# Designing a nanobody against a chromo domain-containing protein

A glutamate on one strand of the target, a chromo domain-containing protein from Planctomycetaceae, gathers hydrogen bonds and a salt bridge from the starting nanobody's CDR2 loop. Every structure and outcome here is a computer prediction, untested by experiment.

Target sequence: MENELAMPAKRKKLASGAKVRLKAGSTIPEVPPVNADQWTGVVIEAKGRGDALQYIVEWDEETEQRMPADFIKACEETGLFYKMACLPHQDVEACE

Starting nanobody: EVQLVESGGGLVQPGGSLRLSCAASGFTFSSGYMAWFRQAPGKEREFVAESSRTGRLNYGASVVGRFTMSRDDSKNTVYLQMNSLRAEDTAVYYCAAIVFDWGGTATNYWGQGTLVTVSS

Predicted starting complex, target first:
Amino acid sequence: MENELAMPAKRKKLASGAKVRLKAGSTIPEVPPVNADQWTGVVIEAKGRGDALQYIVEWDEETEQRMPADFIKACEETGLFYKMACLPHQDVEACE
Amino acid sequence: EVQLVESGGGLVQPGGSLRLSCAASGFTFSSGYMAWFRQAPGKEREFVAESSRTGRLNYGASVVGRFTMSRDDSKNTVYLQMNSLRAEDTAVYYCAAIVFDWGGTATNYWGQGTLVTVSS
Repeated sequence: MENELAMPAKRKKLASGAKVRLKAGSTIPEVPPVNADQWTGVVIEAKGRGDALQYIVEWDEETEQRMPADFIKACEETGLFYKMACLPHQDVEACE
Repeated sequence: EVQLVESGGGLVQPGGSLRLSCAASGFTFSSGYMAWFRQAPGKEREFVAESSRTGRLNYGASVVGRFTMSRDDSKNTVYLQMNSLRAEDTAVYYCAAIVFDWGGTATNYWGQGTLVTVSS
């Protein structure tokens, strides 16, 4: 495989306030398994650079309303905060 | 070190108003999820209000319509405006912050509380 010589163009770092969507197939770390396809939110903060770049994302109200009740209950019972997530930059994309 | 310091509690008559403040330090305030809780003597801690970083506000059923939460990022401070106070609002009020680390783990931080007494 010779793909390393054709590195993608440098991605623009998303700013606070940018609207984002979770890419299909991505998982949310540190919470119980959940189908998070099409979860959308807003970038609150970016940390790191390059391949280590992560975004703290707050899910929007529409997404929160779509969360399964048993997922929310499981998070509350184990002390896991479900309204925000820290996501690798590769797992989100700008939307709207 | 994360610190949350509440102030503004006191004695007030039924129907009166108070404004609580919570000064925050030791974390990036603009990325903090902030909330107010209260605990009356002999009761479990009760959710009062929360303010997300994007400006979403939610209130406990017992205070909705009477309490208003706000935040001032330039002062690293959140406020709770309490109007139409009732005897059942008597409690120690706590400020809370939920702060994310690099691994996506959220940590809850609490202030020491400020006492609000609603009595004739």

Numbering runs sequentially along each chain, without an antibody scheme. The glutamate is target E58, held by binder S52, T54 and R56. Nearby, binder Y33, I98 and F100 meet a hydrophobic patch around target F81 and M84. All swaps are in the binder, and each design builds on, and is compared with, the best design so far.

## 1. T28V+Y33N

Does T28V+Y33N improve predicted binding? No, it falls sharply, and no reliable pose emerges. Binder T28 has no lasting contact, but Y33 in CDR1 rests against target F81, K83 and M84. Small, polar asparagine probably cannot replace that ring, though the swaps are not tested separately.

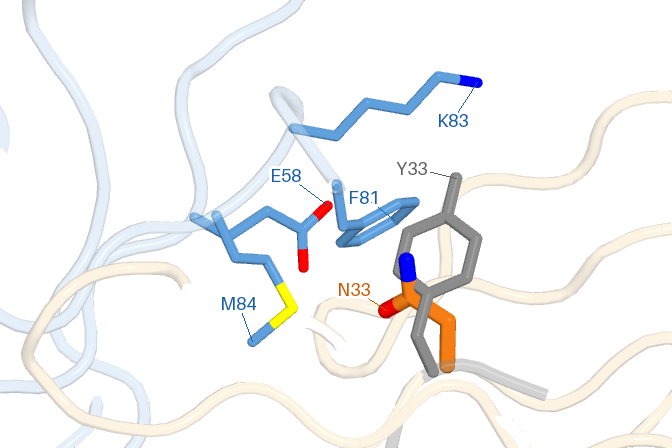
Y33N overlaid on the earlier pose near target F81, K83 and M84, with the old side chain gray, the new one orange and target residues blue. Only one of the repeated predictions is pictured each time, with dashes for its possible hydrogen bonds; the text counts only contacts that most of the models share.

## 2. S31R+W102V

Is S31R+W102V predicted to make a stronger binder, a weaker one, or no change? A weaker one, with an uncertain pose. Binder S31 only grazes target E45, whereas W102 in CDR3 lies against target K47, G48 and Q54. Valine offers much less surface than tryptophan, which may explain the loss.

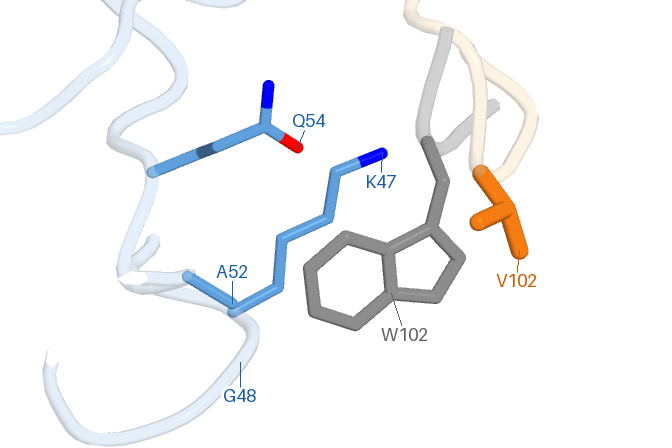
W102V beside target K47, G48, A52 and Q54.

## 3. T54K+D101P

Is T54K+D101P favourable for predicted binding? No, it is strongly unfavourable, and the binder cannot be placed reliably. Binder T54 touches target V42 and hydrogen-bonds to target E58, a close fit that long lysine may spoil despite its complementary charge. Binder D101 has no stable contact, but proline could distort CDR3.

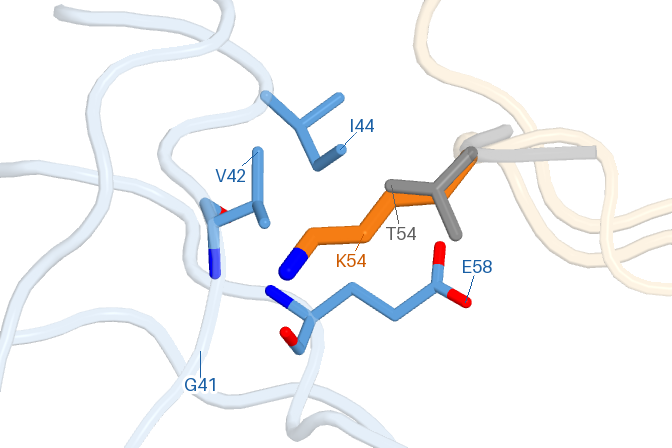
T54K overlaid on the earlier pose near target V42, I44 and E58.

## 4. L57T+F100M

Does L57T+F100M reduce predicted affinity? No, it holds about steady, and neither swap is kept. Binder position 57 stays off the target. Methionine retains F100's contacts with target M84 and A85 but loses I56 and F81. A new backbone hydrogen bond between binder A106 and target G79 may compensate.

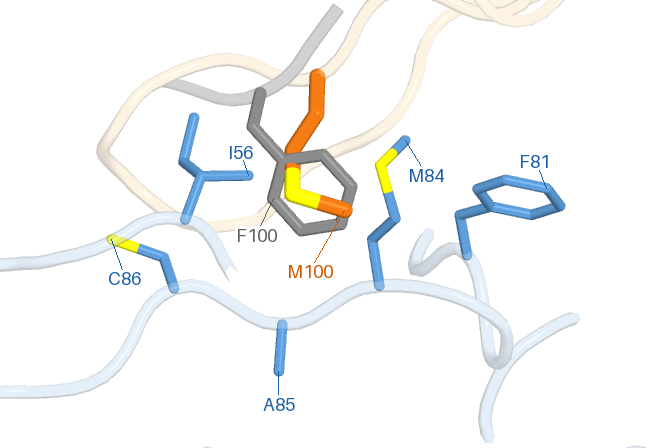
F100M among target I56, F81, M84 and A85.

## 5. S52K+F100Y

Which way, if any, does S52K+F100Y move predicted binding? Far downward, leaving no dependable pose. Binder S52 hydrogen-bonds to target E58, and lysine may be too long for that spot. Tyrosine adds a hydroxyl where binder F100 meets hydrophobic target I56, F81, M84 and A85. Either swap could be responsible.

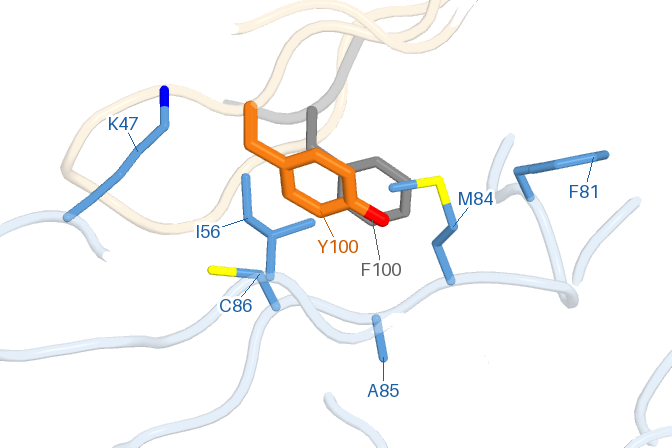
F100Y among target I56, F81, M84 and A85.

## 6. S30E+G104T

Does S30E+G104T make the modelled binder bind better? No, binding stays about the same, so the starting design remains the base. Binder position 30 has no lasting contact either way. In CDR3, G104 brushes target E30 and C86, and threonine brushes only E30, leaving the interface little changed.

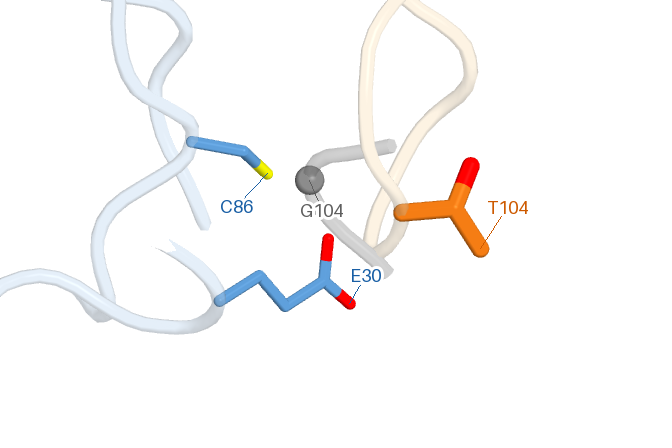
G104T near target E30 and C86.

## 7. F100M+D101L

Does F100M+D101L give a stronger, weaker or unchanged binder in the prediction? A much weaker one, with no trustworthy pose. F100M is tolerated in design 4, so suspicion falls on D101L. Although binder D101 has no firm contact, its charge may help shape CDR3 or keep it hydrated.

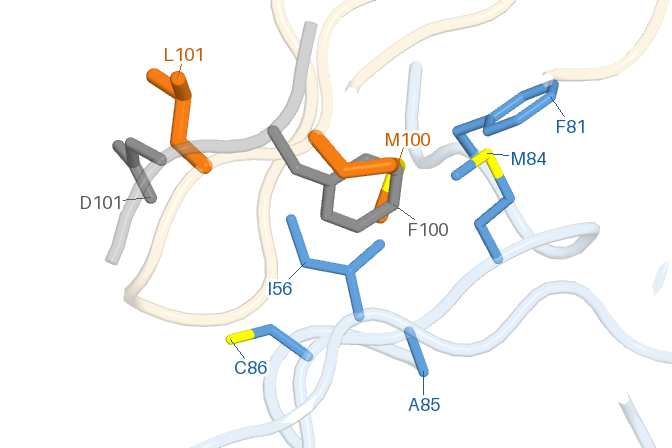
F100M+D101L overlaid on the earlier pose near target I56, F81, M84 and A85.

## 8. G32P+G104T

Is G32P+G104T a favourable change? Yes, predicted binding improves, and this becomes the best design so far. The contacts do not explain why: binder position 32 stays off the target, and T104 only skims target E30. Since G104T brings no gain in design 6, proline may be helping, perhaps by stiffening CDR1.

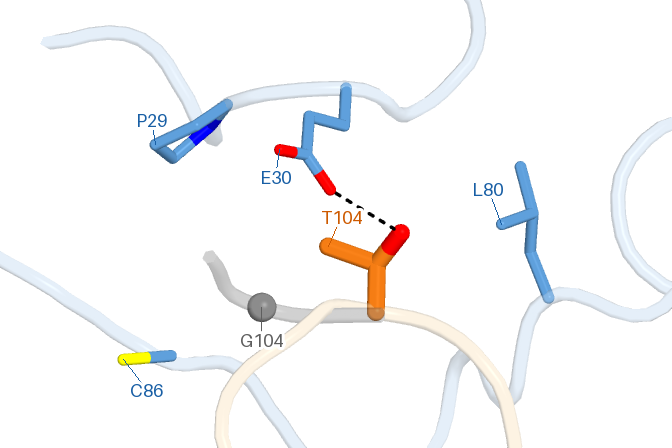
G104T near target P29, E30 and C86.

## 9. F29S+A106G

Does F29S+A106G lower predicted affinity? Yes, it decreases. Binder position 29 loses its faint contact with target E45. Binder A106 rests against target F81, while glycine merely brushes G79. These small losses do not establish which swap matters, or whether the trouble lies in their combination.

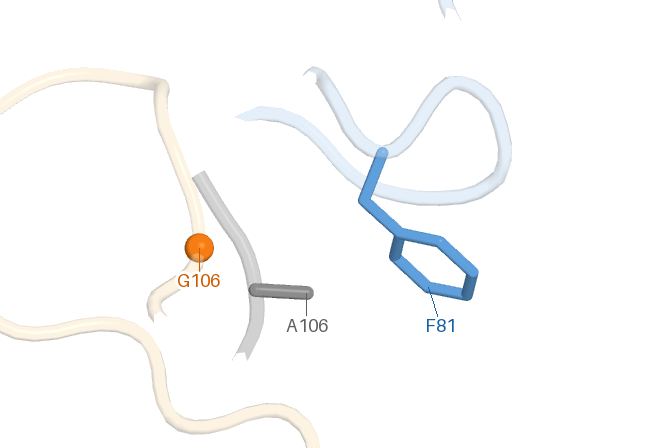
A106G beside target F81.

## 10. F100T+T105F

In what direction does F100T+T105F shift predicted binding? Downward. Binder position 100 keeps target F81 but loses I56, M84, A85 and C86, while position 105 touches target L80 with either side chain. Binder Y33 and T104 gain contacts with target K83 and V31, respectively, but binder T54 loses its backbone hydrogen bond to target E58. The cost may come from this wider rearrangement.

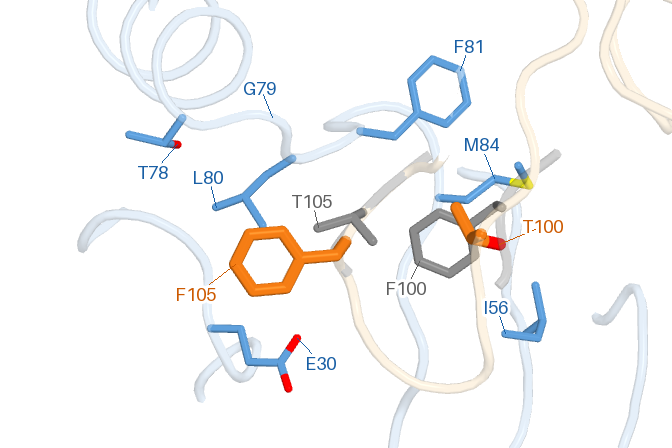
F100T+T105F near target I56, L80, F81 and M84.

## 11. F29S+N108Y

Does F29S+N108Y improve modelled binding? Yes, it goes up, and both swaps carry forward. Binder position 29 grazes target E45 before and after. N108 has no stable contact, but tyrosine reaches target F81, and pairing those rings plausibly helps. Elsewhere, binder F100 gains a backbone hydrogen bond to target K47, while binder W102 loses contact with target A46, K47 and Q54.

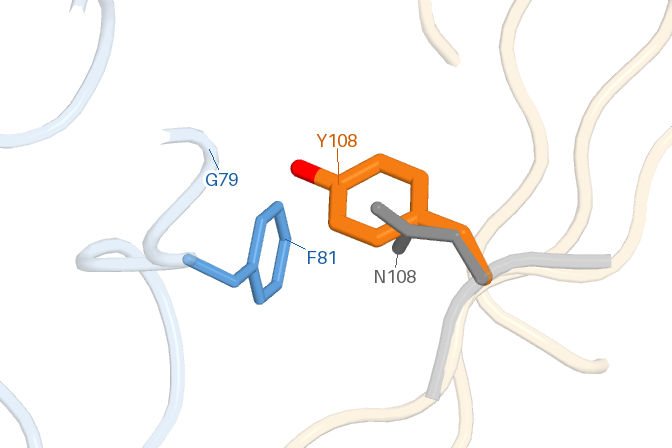
N108Y near target G79 and F81, with the old binder overlaid on the new pose.

## 12. N58Y+D101T

Is the predicted binder stronger, weaker or unchanged with N58Y+D101T? Far weaker, and its pose is unresolved. Binder N58 lightly touches target K83, and binder D101 lightly touches target K47. Tyrosine may crowd the interface, while threonine removes a charge that complements lysine. This is the third large drop involving D101, although always with a second swap.

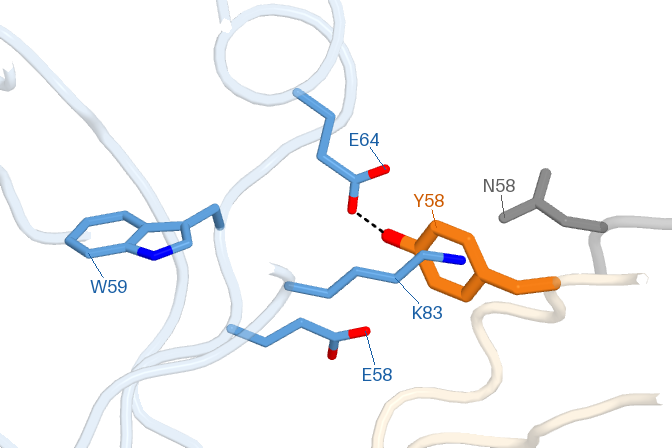
N58Y near target E58, W59, E64 and K83.

## 13. R53Y+R56N

Does R53Y+R56N favour predicted binding? No, it harms it greatly. Binder R53 forms a salt bridge with target E45 and a backbone hydrogen bond to E58, and touches I44 and M84; tyrosine keeps only I44. Binder R56 forms salt bridges with target E58 and E64, hydrogen-bonds to the W59 backbone and touches E61; asparagine keeps none of these. This acidic surface appears to need long, positive side chains.

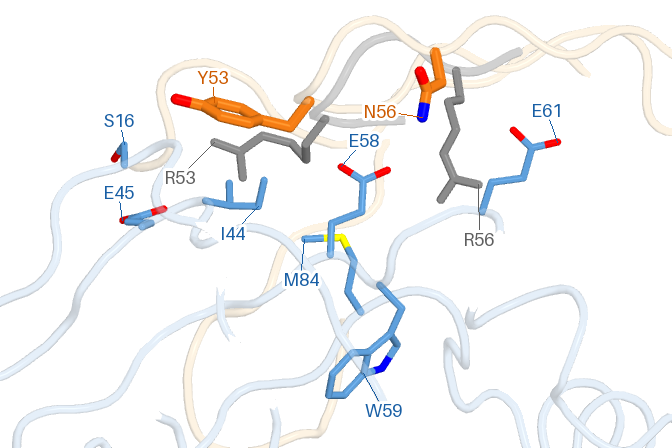
R53Y+R56N near target I44, E45, E58, W59 and E61.

## 14. F100A+A106G

Does F100A+A106G reduce predicted affinity? No, it increases, and this becomes the best design so far. Alanine keeps target I56 but gives up M84, A85, C86 and the backbone hydrogen bond to K47. Binder G106 just brushes target E30 and F81.

Meanwhile, binder D101 gains a salt bridge with target K47, and binder W102 regains target Q54. Binder T104 trades its contact with target P29 and hydrogen bond to E30 for packing against E30. Together, the smaller residues may let CDR3 settle differently.

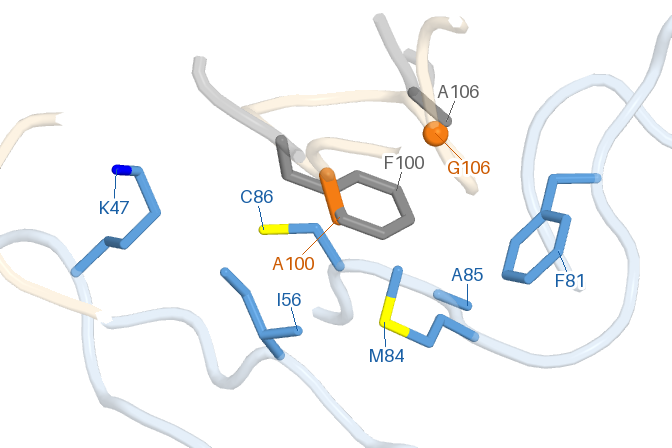
F100A+A106G near target K47, I56, F81 and M84.

## 15. G103Y+T105S

Which way does G103Y+T105S move predicted binding? Steeply downward. Binder T105 nestles against target P29, M84 and A85 and hydrogen-bonds to E30 and the F81 backbone. Serine, lacking the methyl group, retains only a hydrogen bond to E30. Tyrosine loses G103's light contacts with target P29, E30 and Q54, and binder T104 loses its backbone hydrogen bond to target C86. Added bulk, the missing methyl or both may unseat the loop.

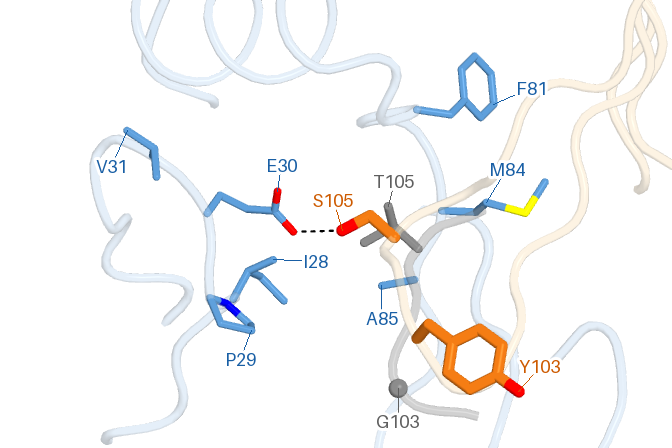
G103Y+T105S near target P29, E30, F81, M84 and A85.

## 16. Y33E+R56Q

Does Y33E+R56Q help the binder in the prediction? No, binding is far worse, and no convincing pose remains. Glutamate puts a charge where binder Y33 covers hydrophobic target F81 and M84. Glutamine cannot reproduce binder R56's salt bridges with target E58 and E64. Both are plausible costs, echoing designs 1 and 13.

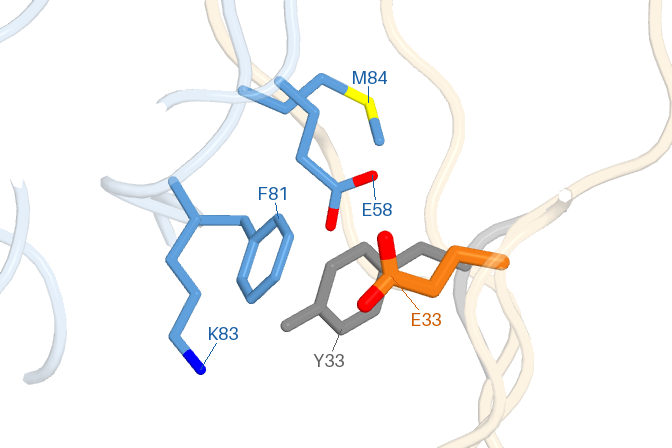
Y33E near target E58, F81, K83 and M84.

## 17. W102S+Y108D

Does W102S+Y108D leave the modelled binder stronger, weaker or the same? Much weaker, with its placement uncertain. Binder W102 spreads across target K47, G48, A52 and Q54, and binder Y108 leans on target F81. Small, polar replacements probably cover neither surface well, though their separate effects are unknown.

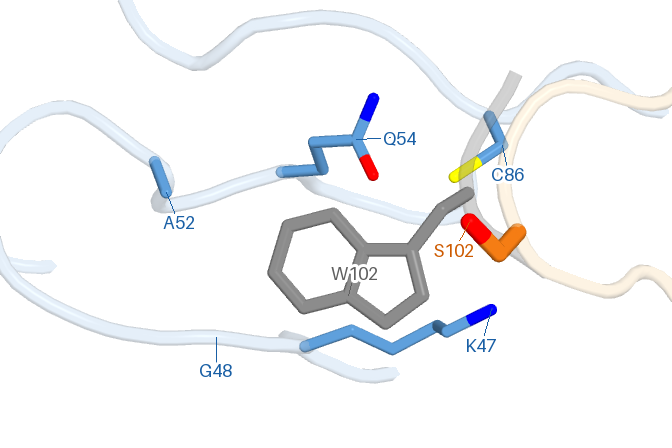
W102S near target K47, G48, A52 and Q54.

## What this target wants

The overall best is design 14, carrying F29S+G32P+F100A+G104T+A106G+N108Y. Its predicted binding is far better than the starting design's, with moderate confidence in the interface.

Final nanobody: EVQLVESGGGLVQPGGSLRLSCAASGFTSSSPYMAWFRQAPGKEREFVAESSRTGRLNYGASVVGRFTMSRDDSKNTVYLQMNSLRAEDTAVYYCAAIVADWGTTGTYYWGQGTLVTVSS

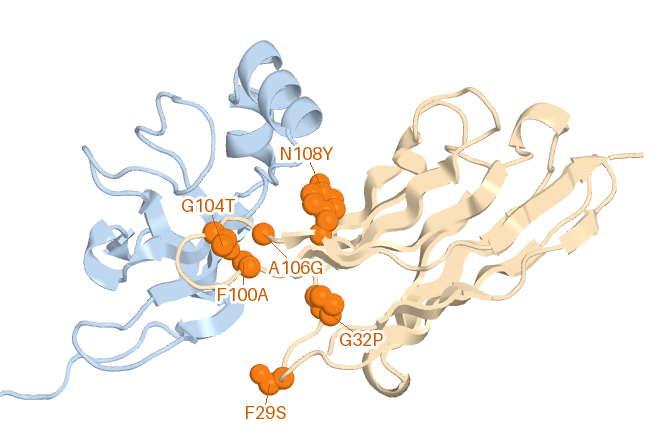
The final complex, with the target pale blue, the binder pale orange and side chains that differ from the start as orange spheres.

The predictions favor short hydroxyl side chains at binder 52 and 54 for target E58, with arginines at 53 and 56 for target E45, E58 and E64. Binder E50 and D101 supply negative partners for target K83 and K47.

They also favor tyrosine at binder 33 and 108 and isoleucine at 98 around target F81, and a broad tryptophan at 102 beside target K47 and Q54. In the final CDR3, threonine 104 bonds backbone to backbone with target C86, while threonine 105 combines hydrogen bonding to target E30 with hydrophobic contact. Binder position 100 need not be large: alanine serves when paired with G106. Proline at 32 may help indirectly.

The predictions discourage stripping the rings from binder 33 and 102, neutralizing R56 or D101, putting lysine at 52 or 54, and combining a bulky 103 with a trimmed 105. Because every swap comes paired, these preferences remain inferences.